# Substitutions in a minibinder against a death-on-curing family toxin

Target, a type II toxin-antitoxin system death-on-curing family toxin from Bacillales: MSEIEYLTLEDIIEAHKKGYKEFGGGAPYHADFNCVARRAFDPQAGFGTHEEYPGLFLKAAVYFHRIITSHCFSDGNKRAAILSTDLFLVLNGYELSASEDELFDFALTVADHETRPPVEDVENWIRNHVKPLDFDELSDYL

Starting minibinder, 73 residues: VKEFTREEFKRWVRRMLPRFVPEKTPAEIEEAVEEFLKARDRFGGKLTPHQAYFKIVGFADDNDFEGLLESLR

In silico complex, binder last:
């Protein structure tokens, strides 16, 4: 039971919808579904048996980084990334332990071209802001 | 995707709700858990962890136990 549970396109869309409605909907909802489908697959990128992004936390970092920076949605990309990344970790036996403010501040850093870290630094940040779920069956996904 | 049993769903909701509504007392959390179980039973007992996650997020946004049944459809 060590297979990673990945996000679907529908998961990322729903994460965006939940985050987007918090702003009261100034702009019409818009999503580039092909862009979102690519984001759902990004952590599984590779060649043959080679994984470009090996390991659960690097894969979480790829979701976070790429959803923020790919602009599949006209607005709300940072919040979509936060919820998508938390869901991915929860499905795989972890949870984000950072506050909402810490998560949003880090998402702003990733979104800003001048401060954008490489995905490996996003992984390090995530590793310092997660904790295991205390549910034995979920921990088997680790 | 593995579907939750009723007991797995109950434990999972009980574990997840405080993450999103940390201001609620344990008694309020248990009340919400029972409402989630009632809603699950109404929808044929089939929610994936993916779906359940977003139902909890929706509940937290509403911050309204009485509206919970509608948010769980």

The target site comprised a hydrophobic patch (Leu83, Leu87, Val90, Leu91) bordered by acidic residues (Glu5, Asp11, Asp86, Glu95) and Lys18. The binder engaged it through helices 1 and 3. All structures and binding effects described here were computed, and none is an experimental finding. The starting design served as the first lead.

## p.Asp61Met

Binder Asp61, in helix 3, lay near the like-charged target Glu22. Introducing methionine was a large setback for predicted binding, and the current lead stood. The candidate could not be placed reliably on the target, so no contacts explained the loss.

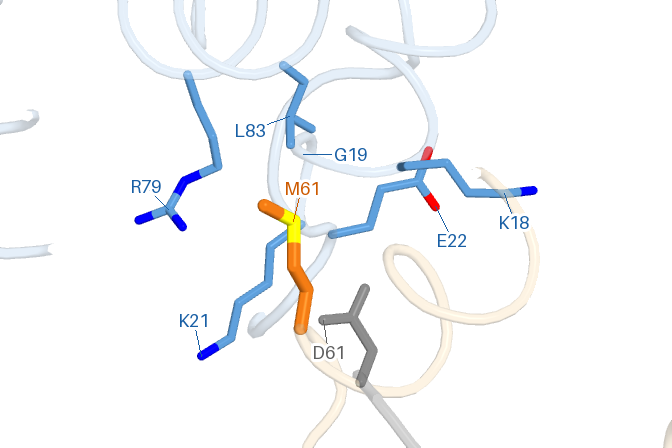
Binder p.Asp61Met, with the old side chain gray, the new one orange, and target residues including Lys18, Glu22 and Leu83 blue. The close-ups each come from a single predicted structure, whose polar contacts are dashed; the text follows the consensus of the predictions, so the two can differ.

## p.Asp62Val

Binder Asp62, in helix 3, only grazed target Lys21. Valine was predicted to be strongly detrimental to binding and was dropped. No dependable binding mode emerged; valine's low helix propensity may have contributed.

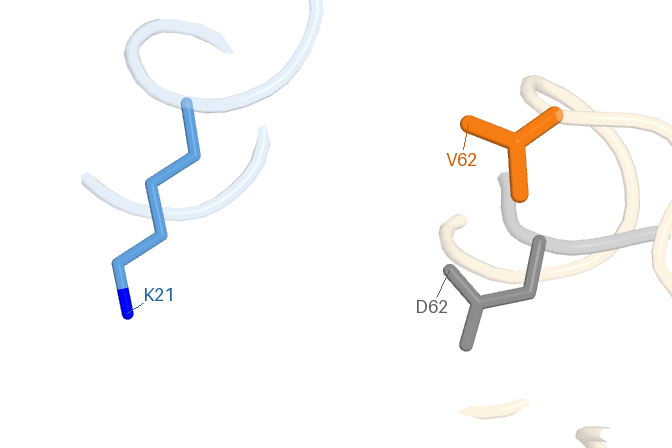
Binder p.Asp62Val with target Lys21.

## p.Tyr53Trp

Binder Tyr53, in helix 3, hydrogen-bonded to target Asp86 and rested against it and Leu87. The tryptophan candidate was flagged as probably much looser in the model and set aside. Its placement was uncertain, perhaps because the indole was too bulky and lacked tyrosine's hydroxyl.

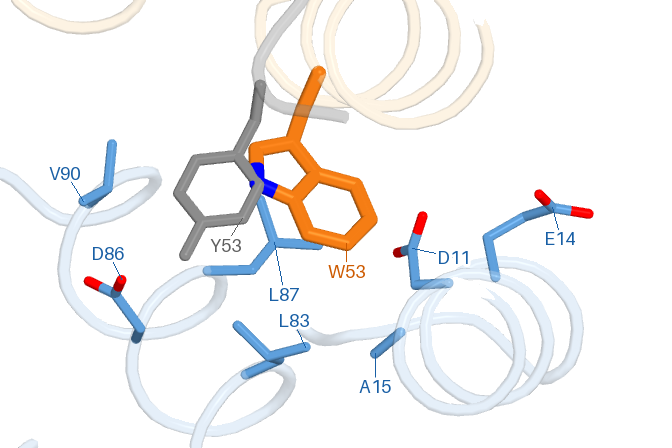
Binder p.Tyr53Trp with target Asp86, Leu87 and Val90.

## p.Phe54Leu

Binder Phe54, in helix 3, lay against target Asp11, Glu14, Ala15, Lys18 and Leu87. Leucine was a large setback for computed binding and was not kept. The complex was poorly defined, suggesting that the smaller side chain could not replace the ring as an anchor.

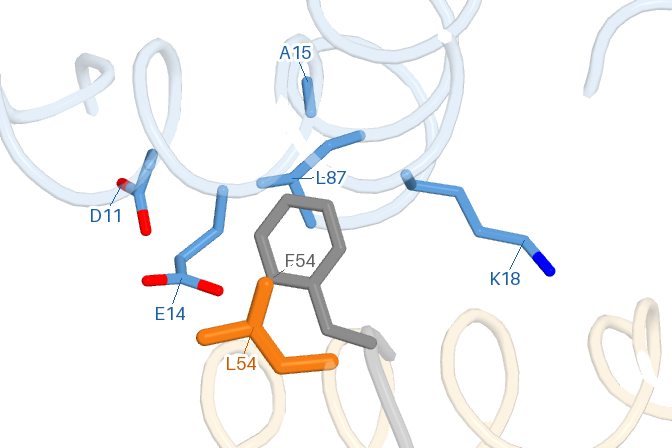
Binder p.Phe54Leu with target Glu14, Ala15, Lys18 and Leu87.

## p.Pro18Ile

Binder Pro18, in helix 1, had no persistent target contact. Isoleucine was predicted to benefit binding, and this candidate became the current lead.

Ile18 also lacked a stable contact, but the binder shifted. Its Lys2 backbone hydrogen-bonded to target Glu5, its His50 packed against that glutamate, and its Trp12 hydrogen-bonded to the target Val90 backbone. Packing of binder Tyr53 against target Asp86, and of binder Val57 against target Lys18, was lost. Removing proline may have regularized the helix, making the benefit indirect.

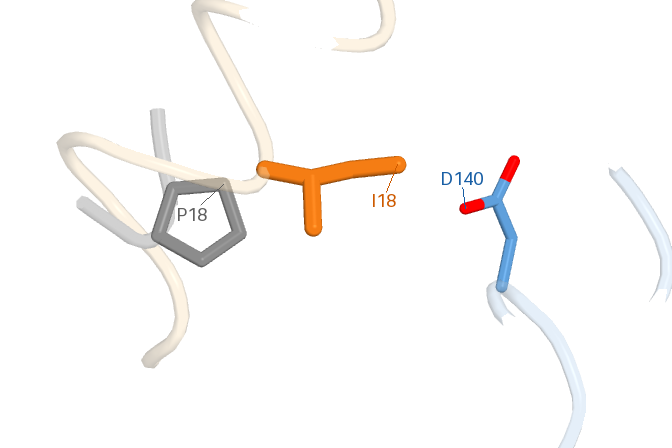
Binder p.Pro18Ile with target Asp140.

## p.Tyr53His

Binder Tyr53 now contacted target Leu87 and Val90 while still hydrogen-bonding to Asp86. Histidine was flagged as probably far looser in the model, leaving the current lead unchanged. No reliable arrangement was found; the shorter, more polar ring plausibly could not serve both the acid and the hydrophobic patch.

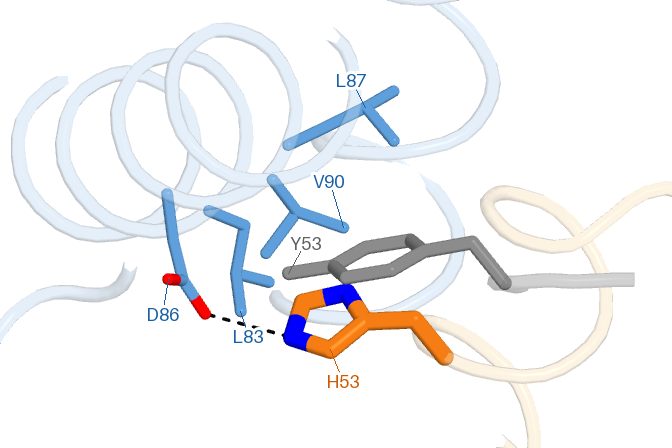
Binder p.Tyr53His with target Asp86, Leu87 and Val90.

## p.Phe4His/p.Val21Phe/p.Asp61Met

Binder loop residues Phe4 and Val21 had no lasting target contacts, and Asp61 remained near target Glu22. Together, the substitutions were a large improvement for predicted binding, and all were carried forward.

Binder His4 hydrogen-bonded to target Glu5, while binder Met61 exchanged a likely repulsion for packing against target Lys18 and Leu83. Binder Phe21 formed no regular contact. Elsewhere, binder Arg14 reached target Leu138, the binder Thr25 backbone bonded to target Tyr141, and binder Lys2 traded its backbone bond to target Glu5 for packing. No single substitution could be credited, particularly as p.Asp61Met alone had fared badly in the starting design.

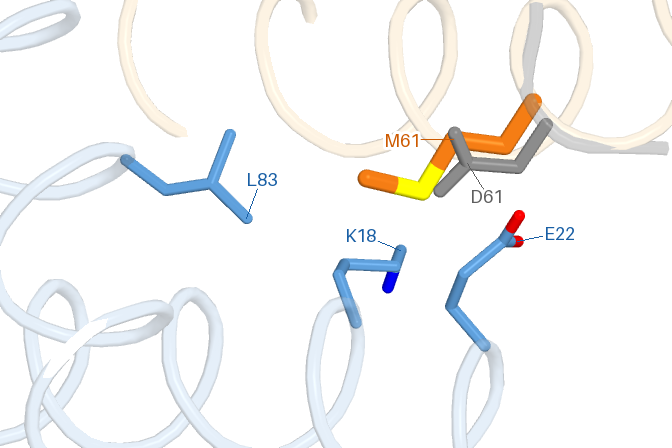
Binder p.Asp61Met with target Lys18, Glu22 and Leu83.

## p.Val1Glu

The binder's N-terminal Val1 brushed target Glu5 and Thr8. Glutamate was predicted to be neutral for binding and was not adopted. It sat near the like-charged target Glu5, and the binder Thr25 bond to target Tyr141 disappeared. A mobile terminus may have accommodated the repulsion.

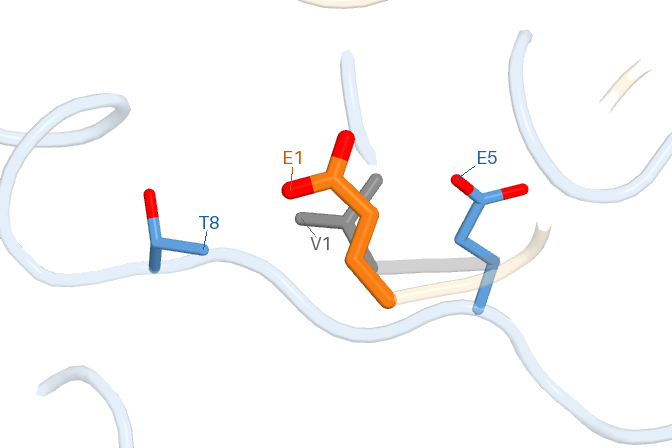
Binder p.Val1Glu with target Glu5 and Thr8.

## p.His4Asn

Binder His4 hydrogen-bonded to target Glu5. Asparagine was modelled as probably looser than the current lead and was discarded. It held no steady contact, possibly for lack of reach. Binder Lys2 also stopped packing against target Glu5, and binder Arg15 lost a salt bridge to target Glu137.

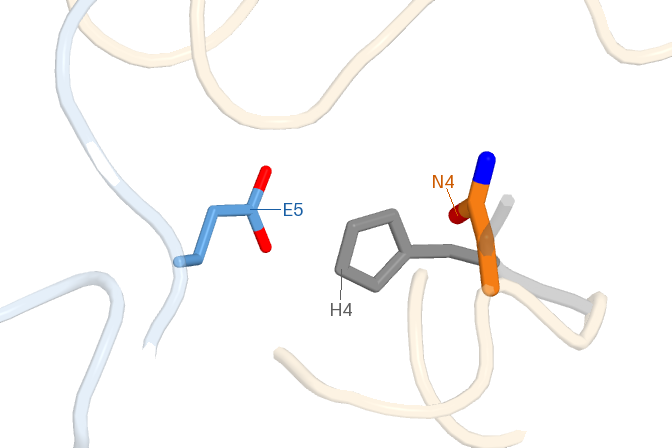
Binder p.His4Asn with target Glu5.

## p.Thr25Ile

Binder Thr25, in a loop, hydrogen-bonded through its backbone to target Tyr141. Isoleucine was a neutral change for predicted binding, so threonine stayed. The new residue merely skimmed Tyr141, suggesting that this bond contributed little.

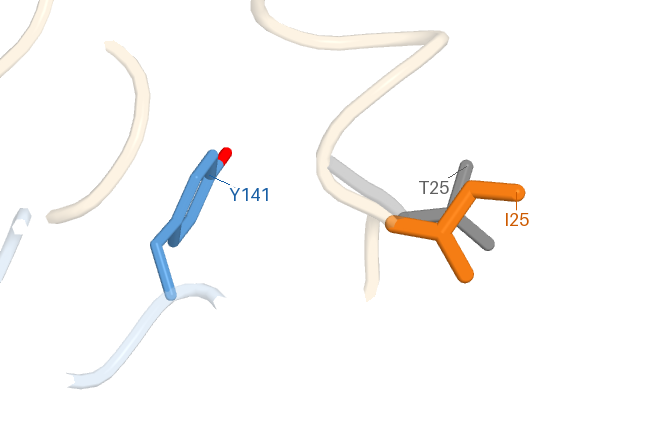
Binder p.Thr25Ile with target Tyr141.

## p.His50Arg

Binder His50, in helix 3, hydrogen-bonded to target Glu5 and Asp11 and packed against both and Leu91. Arginine was predicted to be highly detrimental to binding and was rejected.

Arg50 formed salt bridges with both acids and bonded to the target Tyr6 backbone. However, binder Lys2 and His4 lost contacts with target Glu5, and binder Trp12 lost its bond to target Val90. The longer side chain apparently disturbed the surrounding interface despite its complementary charge.

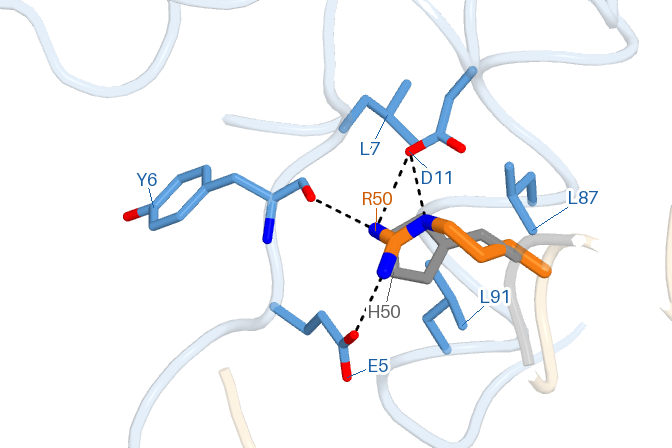
Binder p.His50Arg with target Glu5, Tyr6, Asp11 and Leu91.

## p.Phe54Leu in the updated background

In the current lead, binder Phe54 still spanned target Asp11, Glu14, Ala15, Lys18 and Leu87. Leucine was flagged as probably looser in the model and was not retained. The complex was defined this time, but Leu54 missed target Asp11 and Lys18. Contacts elsewhere were both gained and lost, and reduced coverage remained a likely cause.

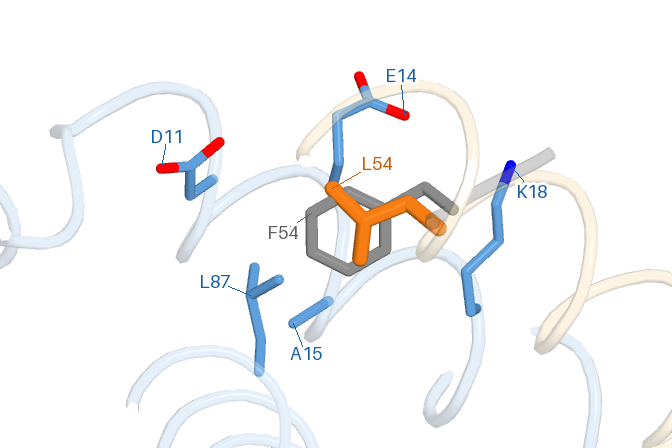
Binder p.Phe54Leu with target Asp11, Glu14, Ala15, Lys18 and Leu87.

## p.Arg19Glu

Binder Arg19, in helix 1, formed salt bridges with target Asp86 and Glu95. Reversing its charge was a major setback for predicted binding, and arginine stayed. Glu19 faced the same carboxylates, presumably turning attraction into repulsion.

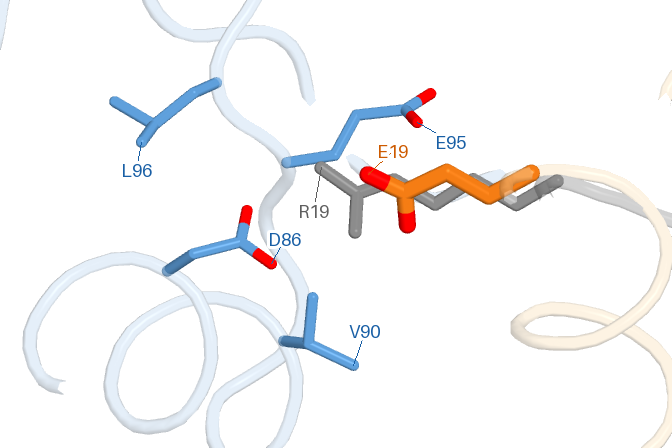
Binder p.Arg19Glu with target Asp86 and Glu95.

## p.Gly58Tyr

Binder Gly58, in helix 3, made marginal contact with target Lys18. Tyrosine was predicted to be detrimental to binding and was dropped. It packed against target Lys18 and Lys21 and bonded through its backbone to the latter. Yet packing was lost between binder Trp12 and target Val90, and between binder Met61 and target Leu83, suggesting that the added bulk displaced more useful contacts.

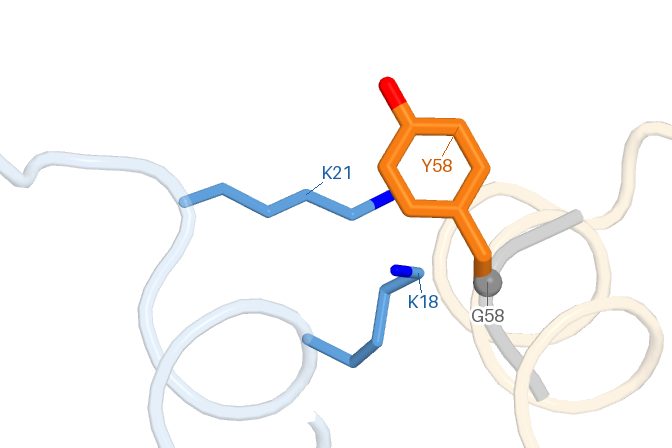
Binder p.Gly58Tyr with target Lys18 and Lys21.

## p.Pro49Gln

Binder Pro49, in helix 3, lightly touched target Leu91. The glutamine candidate was modelled as probably tighter and became the current lead.

Gln49 only grazed target Glu5 and Leu91. The binder Lys2 backbone regained its bond to target Glu5, while some contacts with target Phe135 and Tyr141 lapsed. Direct contacts did not clearly explain the gain, which may have reflected a less constrained backbone.

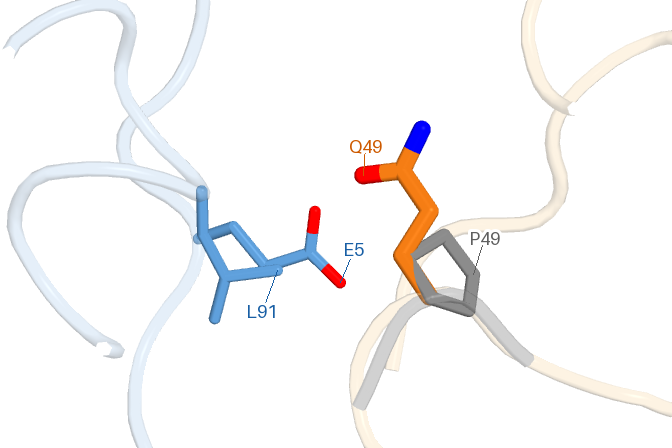
Binder p.Pro49Gln with target Glu5 and Leu91.

## p.Arg14Lys/p.Phe54Val/p.Asp62Asn

Binder Arg14, in helix 1, leaned on target Leu138, binder Phe54 occupied its broad patch, and binder Asp62 had no consistent contact. The combination was a setback for computed binding and was not carried forward.

Binder Lys14 still met target Leu138, and binder Asn62 hydrogen-bonded to target Glu22, but binder Val54 reached only target Glu14 and Lys18. Loss of the ring was a plausible cause, in line with the leucine candidates, although it was not isolated here.

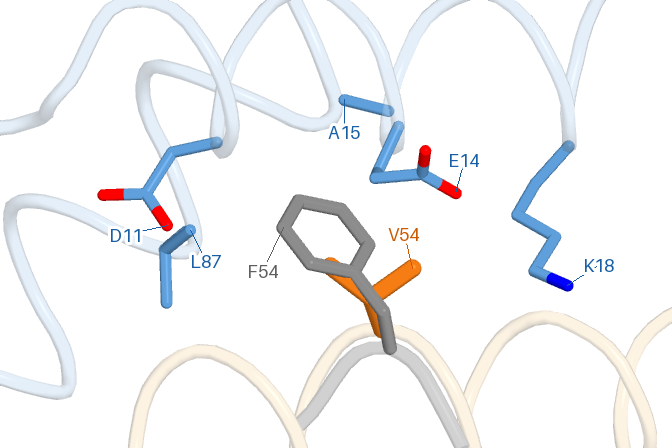
Binder p.Phe54Val with target Asp11, Glu14, Ala15, Lys18 and Leu87.

## p.Trp12Val/p.Ile18Val/p.Arg19Lys

In binder helix 1, Trp12 packed against and hydrogen-bonded to target Val90, Ile18 by now rested on target Tyr141, and Arg19 bridged target Asp86 and Glu95. The combination was predicted to be strongly detrimental to binding and was rejected.

Both valines made only glancing contact, and binder Lys19 kept just the bridge to target Asp86. The smaller side chains probably eroded the helix 1 interface, though their effects could not be separated.

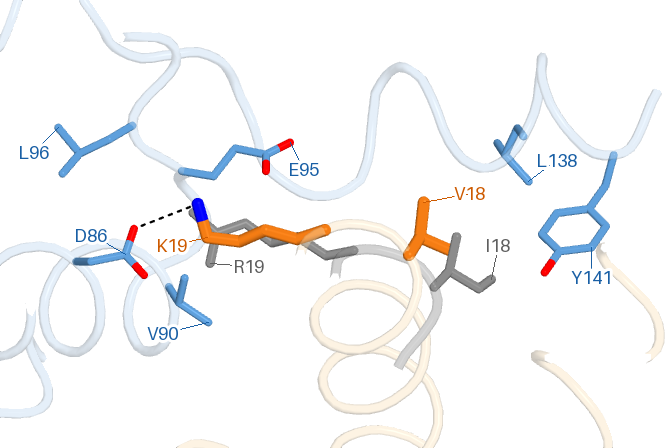
Binder p.Ile18Val/p.Arg19Lys with target Asp86, Glu95 and Tyr141.

## p.Tyr53Arg

Binder Tyr53 retained its bond to target Asp86 and its packing against Leu87 and Val90. Arginine was flagged as probably much looser in the model and was discarded. The candidate had no trustworthy placement. As with tryptophan and histidine, the likely deficit was tyrosine's particular pairing of ring and hydroxyl.

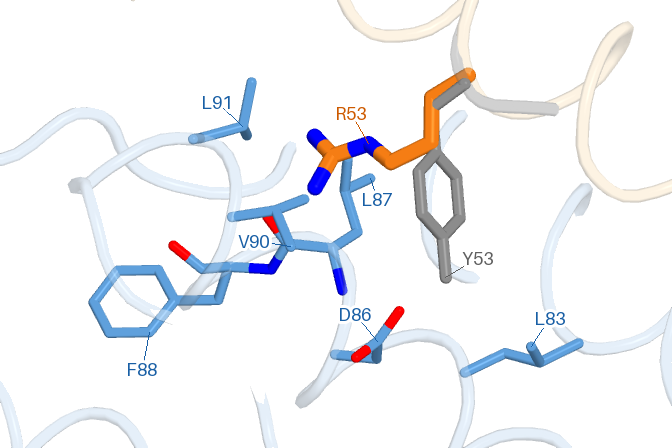
Binder p.Tyr53Arg, overlaid on the earlier design's pose, with target Asp86, Leu87 and Val90.

## Final design and target preferences

The best design carried p.Phe4His/p.Pro18Ile/p.Val21Phe/p.Pro49Gln/p.Asp61Met and was predicted to bind far better than the start.

Final sequence: VKEHTREEFKRWVRRMLIRFFPEKTPAEIEEAVEEFLKARDRFGGKLTQHQAYFKIVGFAMDNDFEGLLESLR

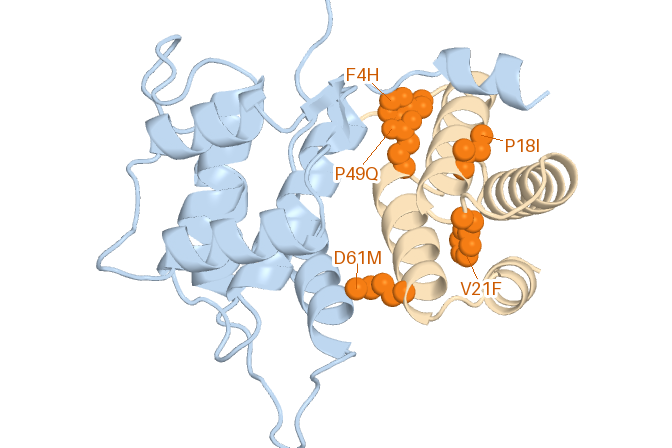
The final complex, with the target pale blue, the binder pale orange, and side chains that differ from the start as orange spheres.

In binder helix 3, the predictions favored histidine at 50 against target Glu5 and Asp11, tyrosine at 53 across target Asp86 and the hydrophobic patch, and phenylalanine at 54 for broad packing. In helix 1, they favored arginine at 19 between target Asp86 and Glu95. Binder Trp12 and Met16 covered target Val90, and binder Arg15 paired with target Glu95 and Glu137, although none of these was tested alone.

Around this core, the predictions preferred binder His4 beside target Glu5, and isoleucine and glutamine over the helical prolines at binder positions 18 and 49. Binder Met61 was favored only alongside other substitutions. They argued against an acid at binder position 19, smaller aliphatic residues at 54, a bulky ring at 58, valine at 62, and arginine at 50 or 53, where fit appeared to matter more than matching the target's charge.